The target is an archaeal ArsR family transcriptional regulator.

Target sequence: MKNEVKILKALADETRIKIIQCLLEGEKCACSIVPNVNRAQPTVSQHLRILEEAGVLESRRVGTNIWYKIKSKKAKQIMEILDITKIKSKTKC

Starting binder: QEREIKSELKKKIIDLLKSLKGYTYKEDGDVQYFYKSKNDYFSFMFDGDKLFFSDGRGYANFYFYNEDYEFDEEKARKSSEEALEYIKKAIKER

Co-folded model of the target and the binder:
Amino acid sequence: MKNEVKILKALADETRIKIIQCLLEGEKCACSIVPNVNRAQPTVSQHLRILEEAGVLESRRVGTNIWYKIKSKKAKQIMEILDITKIKSKTKC
Amino acid sequence: QEREIKSELKKKIIDLLKSLKGYTYKEDGDVQYFYKSKNDYFSFMFDGDKLFFSDGRGYANFYFYNEDYEFDEEKARKSSEEALEYIKKAIKER
């Protein structure tokens, strides 16, 4: 029950939904995510860490970049049920 | 009561971070940040039941709600004090 509430609370934010939409097509680095969310880099970084702490995303470090992917199958299923579809990334790292 | 505690804490955090030289204060939605460069900034946000704080290198959470997901004034005041001490230490170590 607590894990499910953590996921739901993490999804209850417009910026975090946009981040997840960018990641529906696969793993991306923070530098690719920032331009597609149209928010300041510290803002996107804060939300990425919130999503990771909640178990929605997981990350790995590659050099000076951090790559994120969706970890929670439940989060993916919630996006699908709500008809929230992917967003094409405009920028590569 | 919850609103007042969070508002007071927000003011204190901003006052602490305003002492930083070379950082620009900005708001972006619910996120407050003091920015110098990609890996050199301080940011915080009240996110539901907690304060989320980052110094660009690490982060910490400070919770205002008890195990039953209810606001707890005593816990919130203690968490506020802990957050201020954490932020003071982060500033000093920068």

All structures and binding outcomes here are computed predictions, not measurements.

Trial 1: What does N61Y/Y69F do to the starting binder?

Result: Binding is expected to stay about the same. Binder Tyr61 packs against target Glu53, where Asn61 made a hydrogen bond, and bonds to the target's Arg49 backbone. Binder Phe69 keeps target Val5 and adds Lys2. The starting design remains the reference, the best so far, on which each trial builds.

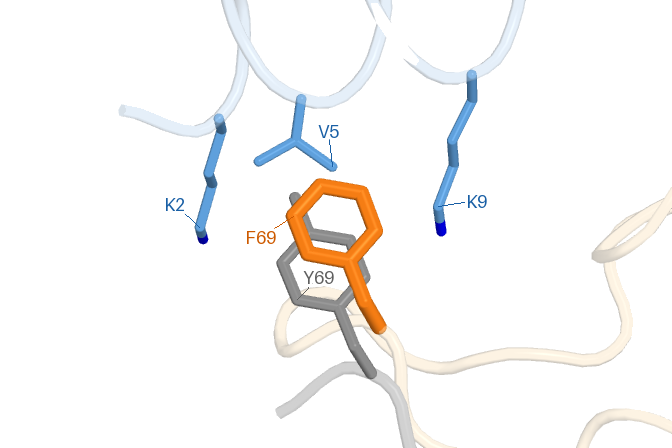
Y69F beside target Lys2, Val5 and Lys9, with the old side chain gray, the new one orange and target residues blue. Dashes in these pictures mark polar contacts in a single prediction; the text counts only contacts that most of the models share.

Trial 2: How does M45I/G48D fare?

Result: The pair is expected to help. Binder Ile45 keeps methionine's contact with target Gln46 and trades His47 for hydrophobic Ile50. In a binder loop, Asp48 forms a salt bridge to target Lys9, where glycine had no lasting contact. Either could account for the gain, and both enter the reference.

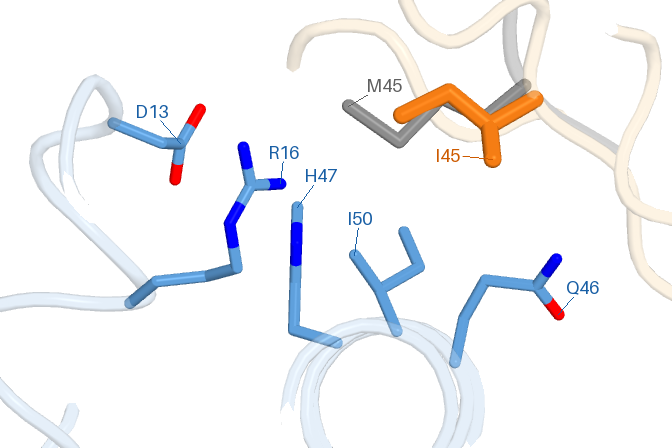
M45I with target Gln46, His47 and Ile50.

Trial 3: What about Y59P/Y65E?

Result: This is expected to be a stronger binder, and it becomes the reference. Binder Pro59, in the fifth strand, rests against target Arg49 as tyrosine did, while position 65 still has no stable partner. The benefit may be indirect, since the binder gains backbone hydrogen bonds with target Gln41 and Gln46.

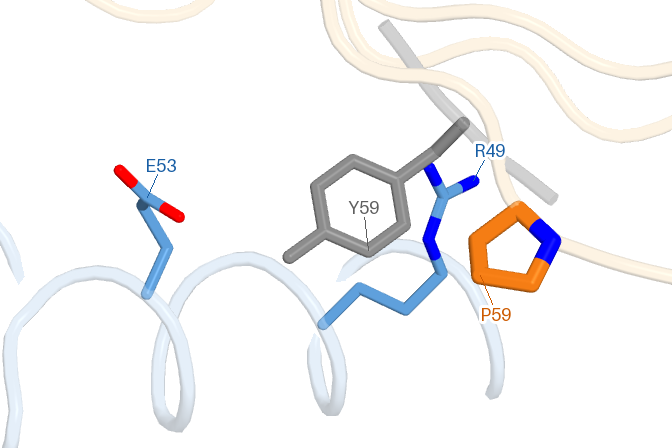
Y59P with target Arg49 and Glu53.

Trial 4: What happens with D28S/S43F?

Result: It is expected to hurt badly, and no reliable bound structure emerges. In the reference, binder Asp28 forms a salt bridge with target Arg39 and a hydrogen bond with Thr43, while binder Ser43 hydrogen-bonds to target Gln46. Lost charge, added bulk or both could be responsible.

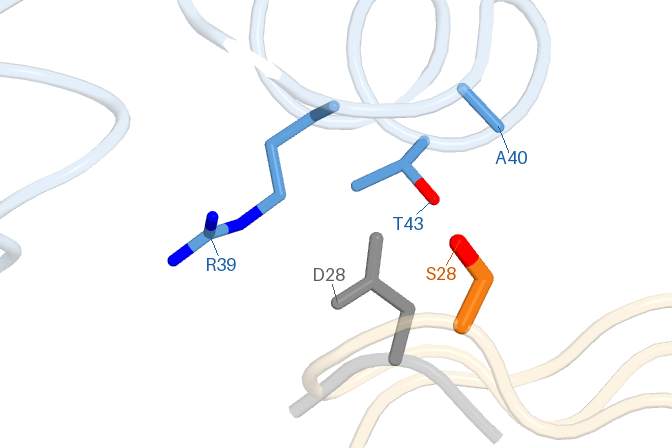
D28S with target Arg39, Ala40 and Thr43.

Trial 5: What does S43Q do alone?

Result: A much weaker binder is expected, again without a dependable placement on the target. Glutamine can hydrogen-bond as serine does, but is longer, suggesting little room between the binder's third strand and target Gln46.

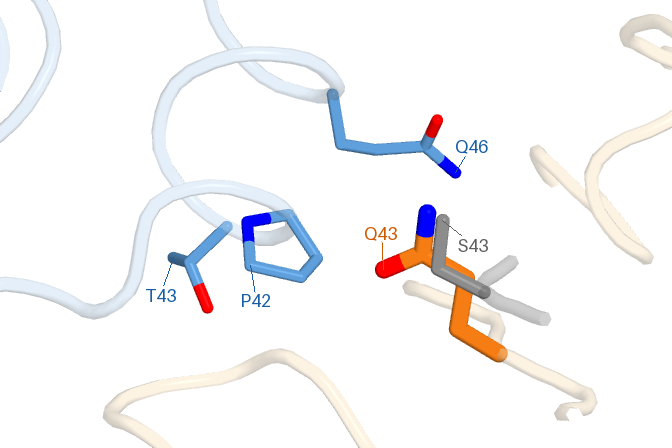
S43Q with target Pro42, Thr43 and Gln46.

Trial 6: How does S54D compare with the reference?

Result: It is expected to make little difference and is not kept. Binder Ser54 only grazes target Gln46 and Arg49. Aspartate settles against Arg49, but forms no salt bridge despite their opposite charges.

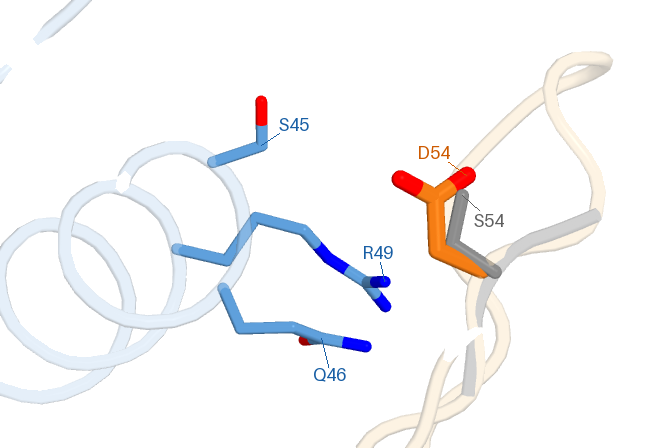
S54D with target Ser45, Gln46 and Arg49.

Trial 7: What comes of S43G/D48Q?

Result: Together they are expected to hurt considerably. Binder Gly43 retains the backbone hydrogen bond with target Gln46 but lacks serine's bonding hydroxyl. Binder Gln48 replaces the salt bridge to target Lys9 with a hydrogen bond to its backbone. Either loss could matter.

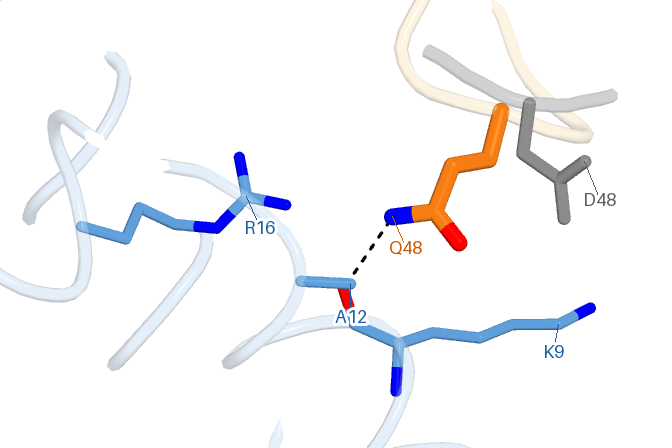
D48Q with target Lys9, Ala12 and Arg16, the old binder overlaid on the new pose.

Trial 8: And K50A/N61Y?

Result: The variant is expected to be a far weaker binder. Shortening binder Lys50 removes its packing against target Glu53. Binder Tyr61 now lies against that glutamate, giving up asparagine's hydrogen bond to target Arg49. The two substitutions' effects cannot be separated here.

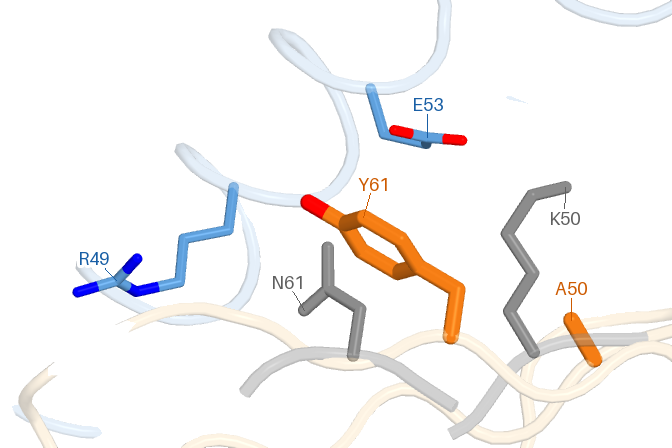
K50A/N61Y with target Arg49 and Glu53.

Trial 9: What is the effect of A60R/D68L?

Result: No real change is expected, so the reference stands. Binder position 60 only brushes target Arg49 with either side chain. Binder Leu68 gives up a salt bridge and backbone hydrogen bond to target Lys2, suggesting that this loop contact contributes little.

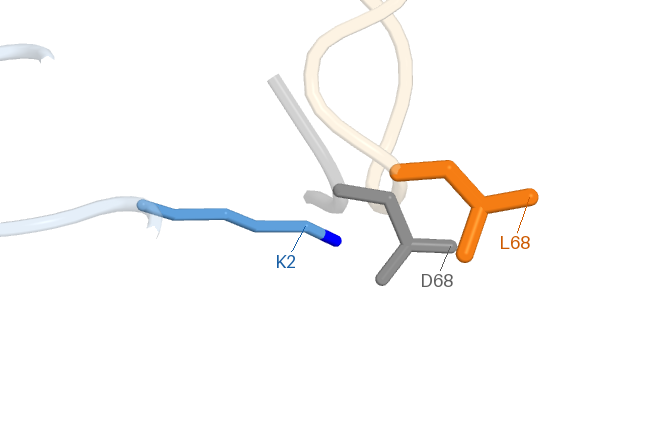
D68L with target Lys2.

Trial 10: How does Y35Q fare?

Result: It is expected to be roughly neutral and is not adopted. Binder Tyr35, in the second strand, leans on target Pro42, which glutamine hardly reaches. Binder Tyr33 and Tyr41 also cover that proline, perhaps making this ring dispensable.

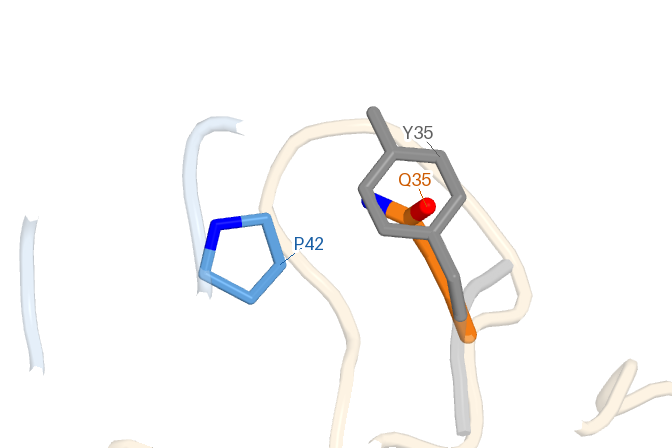
Y35Q with target Pro42.

Trial 11: What happens with F44N/F52Y?

Result: Expect a much weaker binder. Binder Phe52 packs against target Arg49, Ile50 and Glu53; tyrosine gains a hydrogen bond to Glu53 but loses the Arg49 contact. Binder position 44 scarcely meets the target, though replacing its hydrophobic ring with asparagine might unsettle the binder's fold. Neither explanation is isolated.

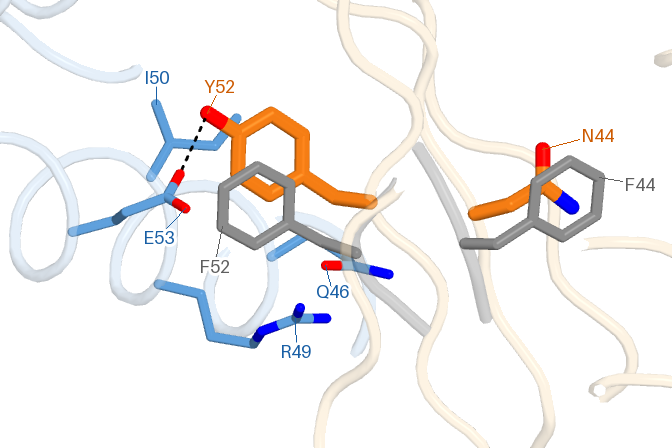
F44N/F52Y with target Gln46, Arg49, Ile50 and Glu53.

Trial 12: What about D28N/Y69F?

Result: The pair is expected to hurt severely, leaving no trustworthy complex. Asparagine resembles binder Asp28 in shape but lacks the charge that pairs with target Arg39. Binder Tyr69, which lay against target Lys2 and Lys6, loses its hydroxyl. Y69F appeared in the neutral first trial, so suspicion falls on D28N.

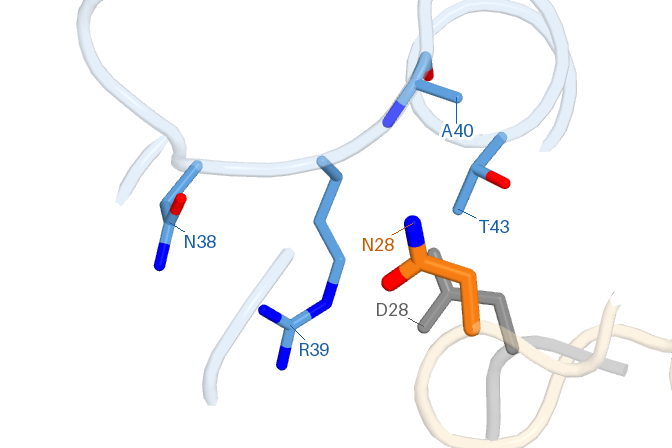
D28N with target Asn38, Arg39, Ala40 and Thr43.

Trial 13: Where does D28L/F52N lead?

Result: This is expected to be a far weaker binder, with no convincing bound arrangement. Leucine cannot reproduce binder Asp28's polar contacts with target Arg39 and Thr43, and asparagine lacks binder Phe52's broad packing surface. Either might be enough.

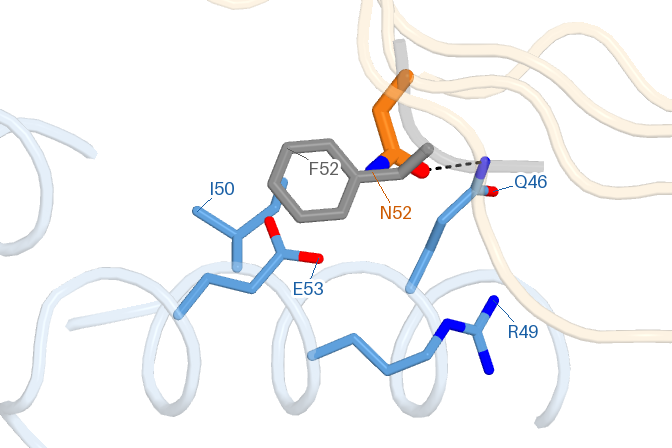
F52N with target Gln46, Arg49, Ile50 and Glu53.

Trial 14: What does F53Y/Y63K do?

Result: Binding is expected to hold level, and the reference stays. Binder position 53 loses its backbone hydrogen bond with target Arg49, and Lys63 loses tyrosine's bond to target Glu53. Binder Asn61's bond to target Arg49 also disappears, so these links appear expendable.

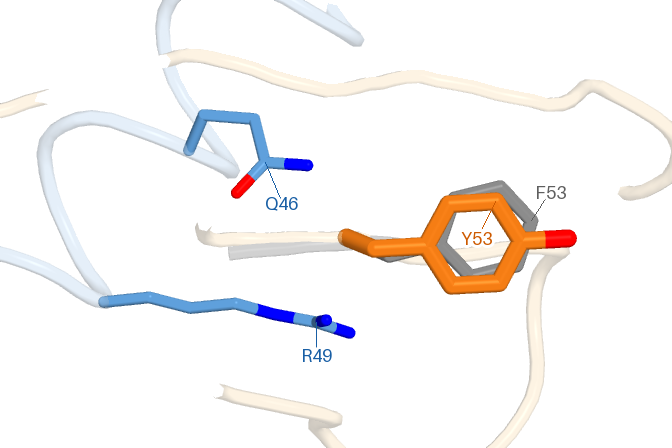
F53Y with target Gln46 and Arg49.

Trial 15: How does N61W compare?

Result: It is expected to hurt. Binder Trp61 lies against target Glu53 instead of hydrogen-bonding to Arg49, and binder Phe53 loses its backbone bond to that arginine. Both bonds vanished harmlessly in trial 14, so their loss alone does not explain this. The large ring may fit poorly.

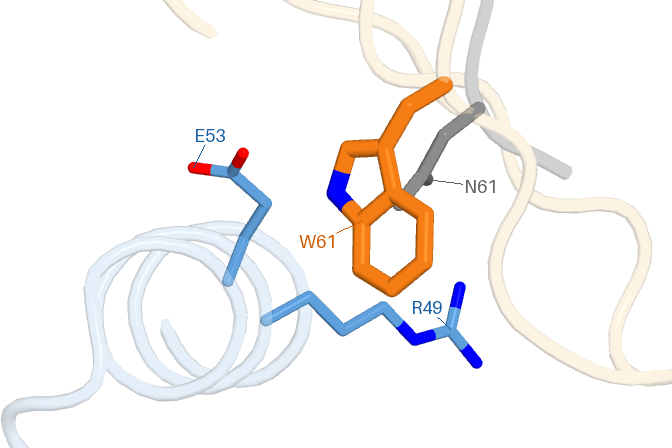
N61W with target Arg49 and Glu53.

Trial 16: What is the effect of S43E?

Result: A much weaker binder is expected, and its position on the target becomes uncertain. Like glutamine, glutamate probably overfills the space where binder Ser43 hydrogen-bonds to target Gln46, and it adds a charge there too.

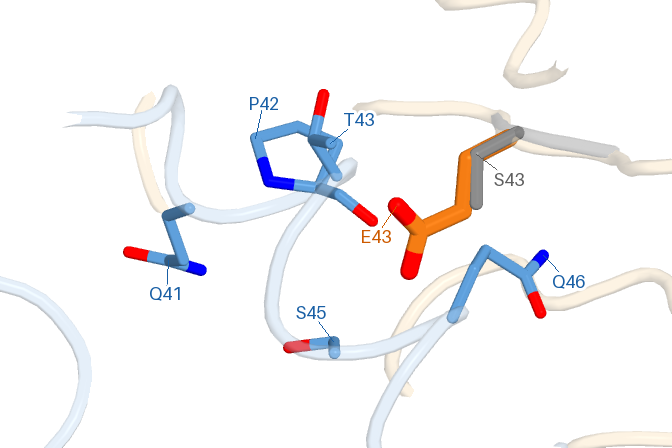
S43E overlaid on the earlier design's pose, with target Pro42, Thr43 and Gln46.

Trial 17: What does F52G do alone?

Result: It is expected to hurt greatly. Removing the ring from the binder's fourth strand erases its packing against target Arg49, Ile50 and Glu53. The backbone bond to target Gln46 goes too, as does binder Asp47's salt bridge to target Arg16. The ring seems to seat the surrounding interface.

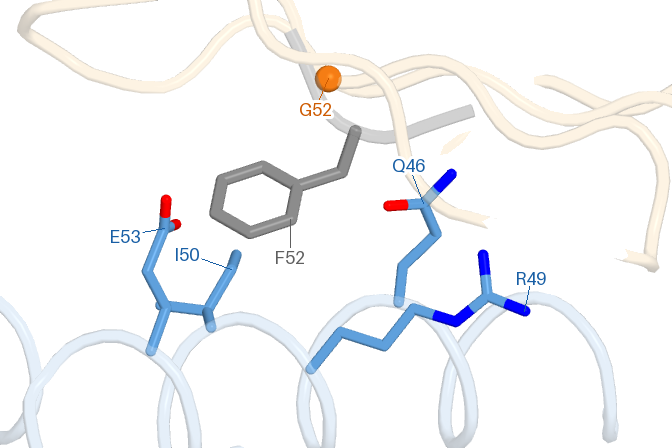
F52G with target Gln46, Arg49, Ile50 and Glu53.

Trial 18: How does D47F fare?

Result: The substitution is expected to help, and it joins the reference. Binder Asp47 made a salt bridge to target Arg16 and touched Ile50. Phenylalanine gives up the bridge but packs against target Lys9, Ala10, Arg16 and Ile50. Lysine and arginine have long nonpolar stems, so this charged patch plausibly rewards a ring more than an ion pair.

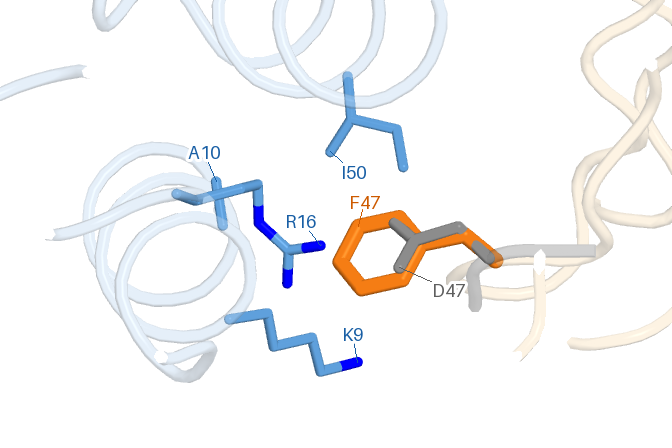
D47F with target Lys9, Ala10, Arg16 and Ile50.

The best design overall carries M45I/D47F/G48D/Y59P/Y65E. Its interface is confidently predicted, and it is expected to be a much stronger binder than the start.

Final binder: QEREIKSELKKKIIDLLKSLKGYTYKEDGDVQYFYKSKNDYFSFIFFDDKLFFSDGRGPANFYFENEDYEFDEEKARKSSEEALEYIKKAIKER

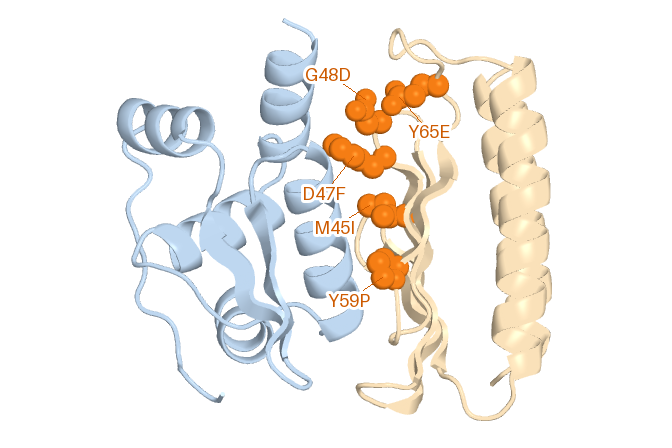
The final complex, with the target pale blue, the binder pale orange and side chains that differ from the start as orange spheres.

For this target, the predictions favor a sheet laid against its helices, with binder Ser43 and Phe52 as the clearest anchors. Position 43 suits a small hydrogen-bonding side chain facing target Gln46, and position 52 a nonpolar ring against target Arg49, Ile50 and Glu53. An acid at binder position 28, paired with target Arg39, also looks important, although it was never changed alone.

The predictions also favor binder Phe47 over aspartate in the patch around target Ala10 and Ile50. Binder Ile45 against target Ile50 and binder Asp48 beside target Lys9 are supported only as a pair, as are binder Pro59 and Glu65. Binder positions 35, 54 and 68 seem more forgiving. The changes to avoid in the binder are enlarging Ser43, stripping the ring from Phe52, placing tryptophan at 61 and, probably, neutralizing Asp28.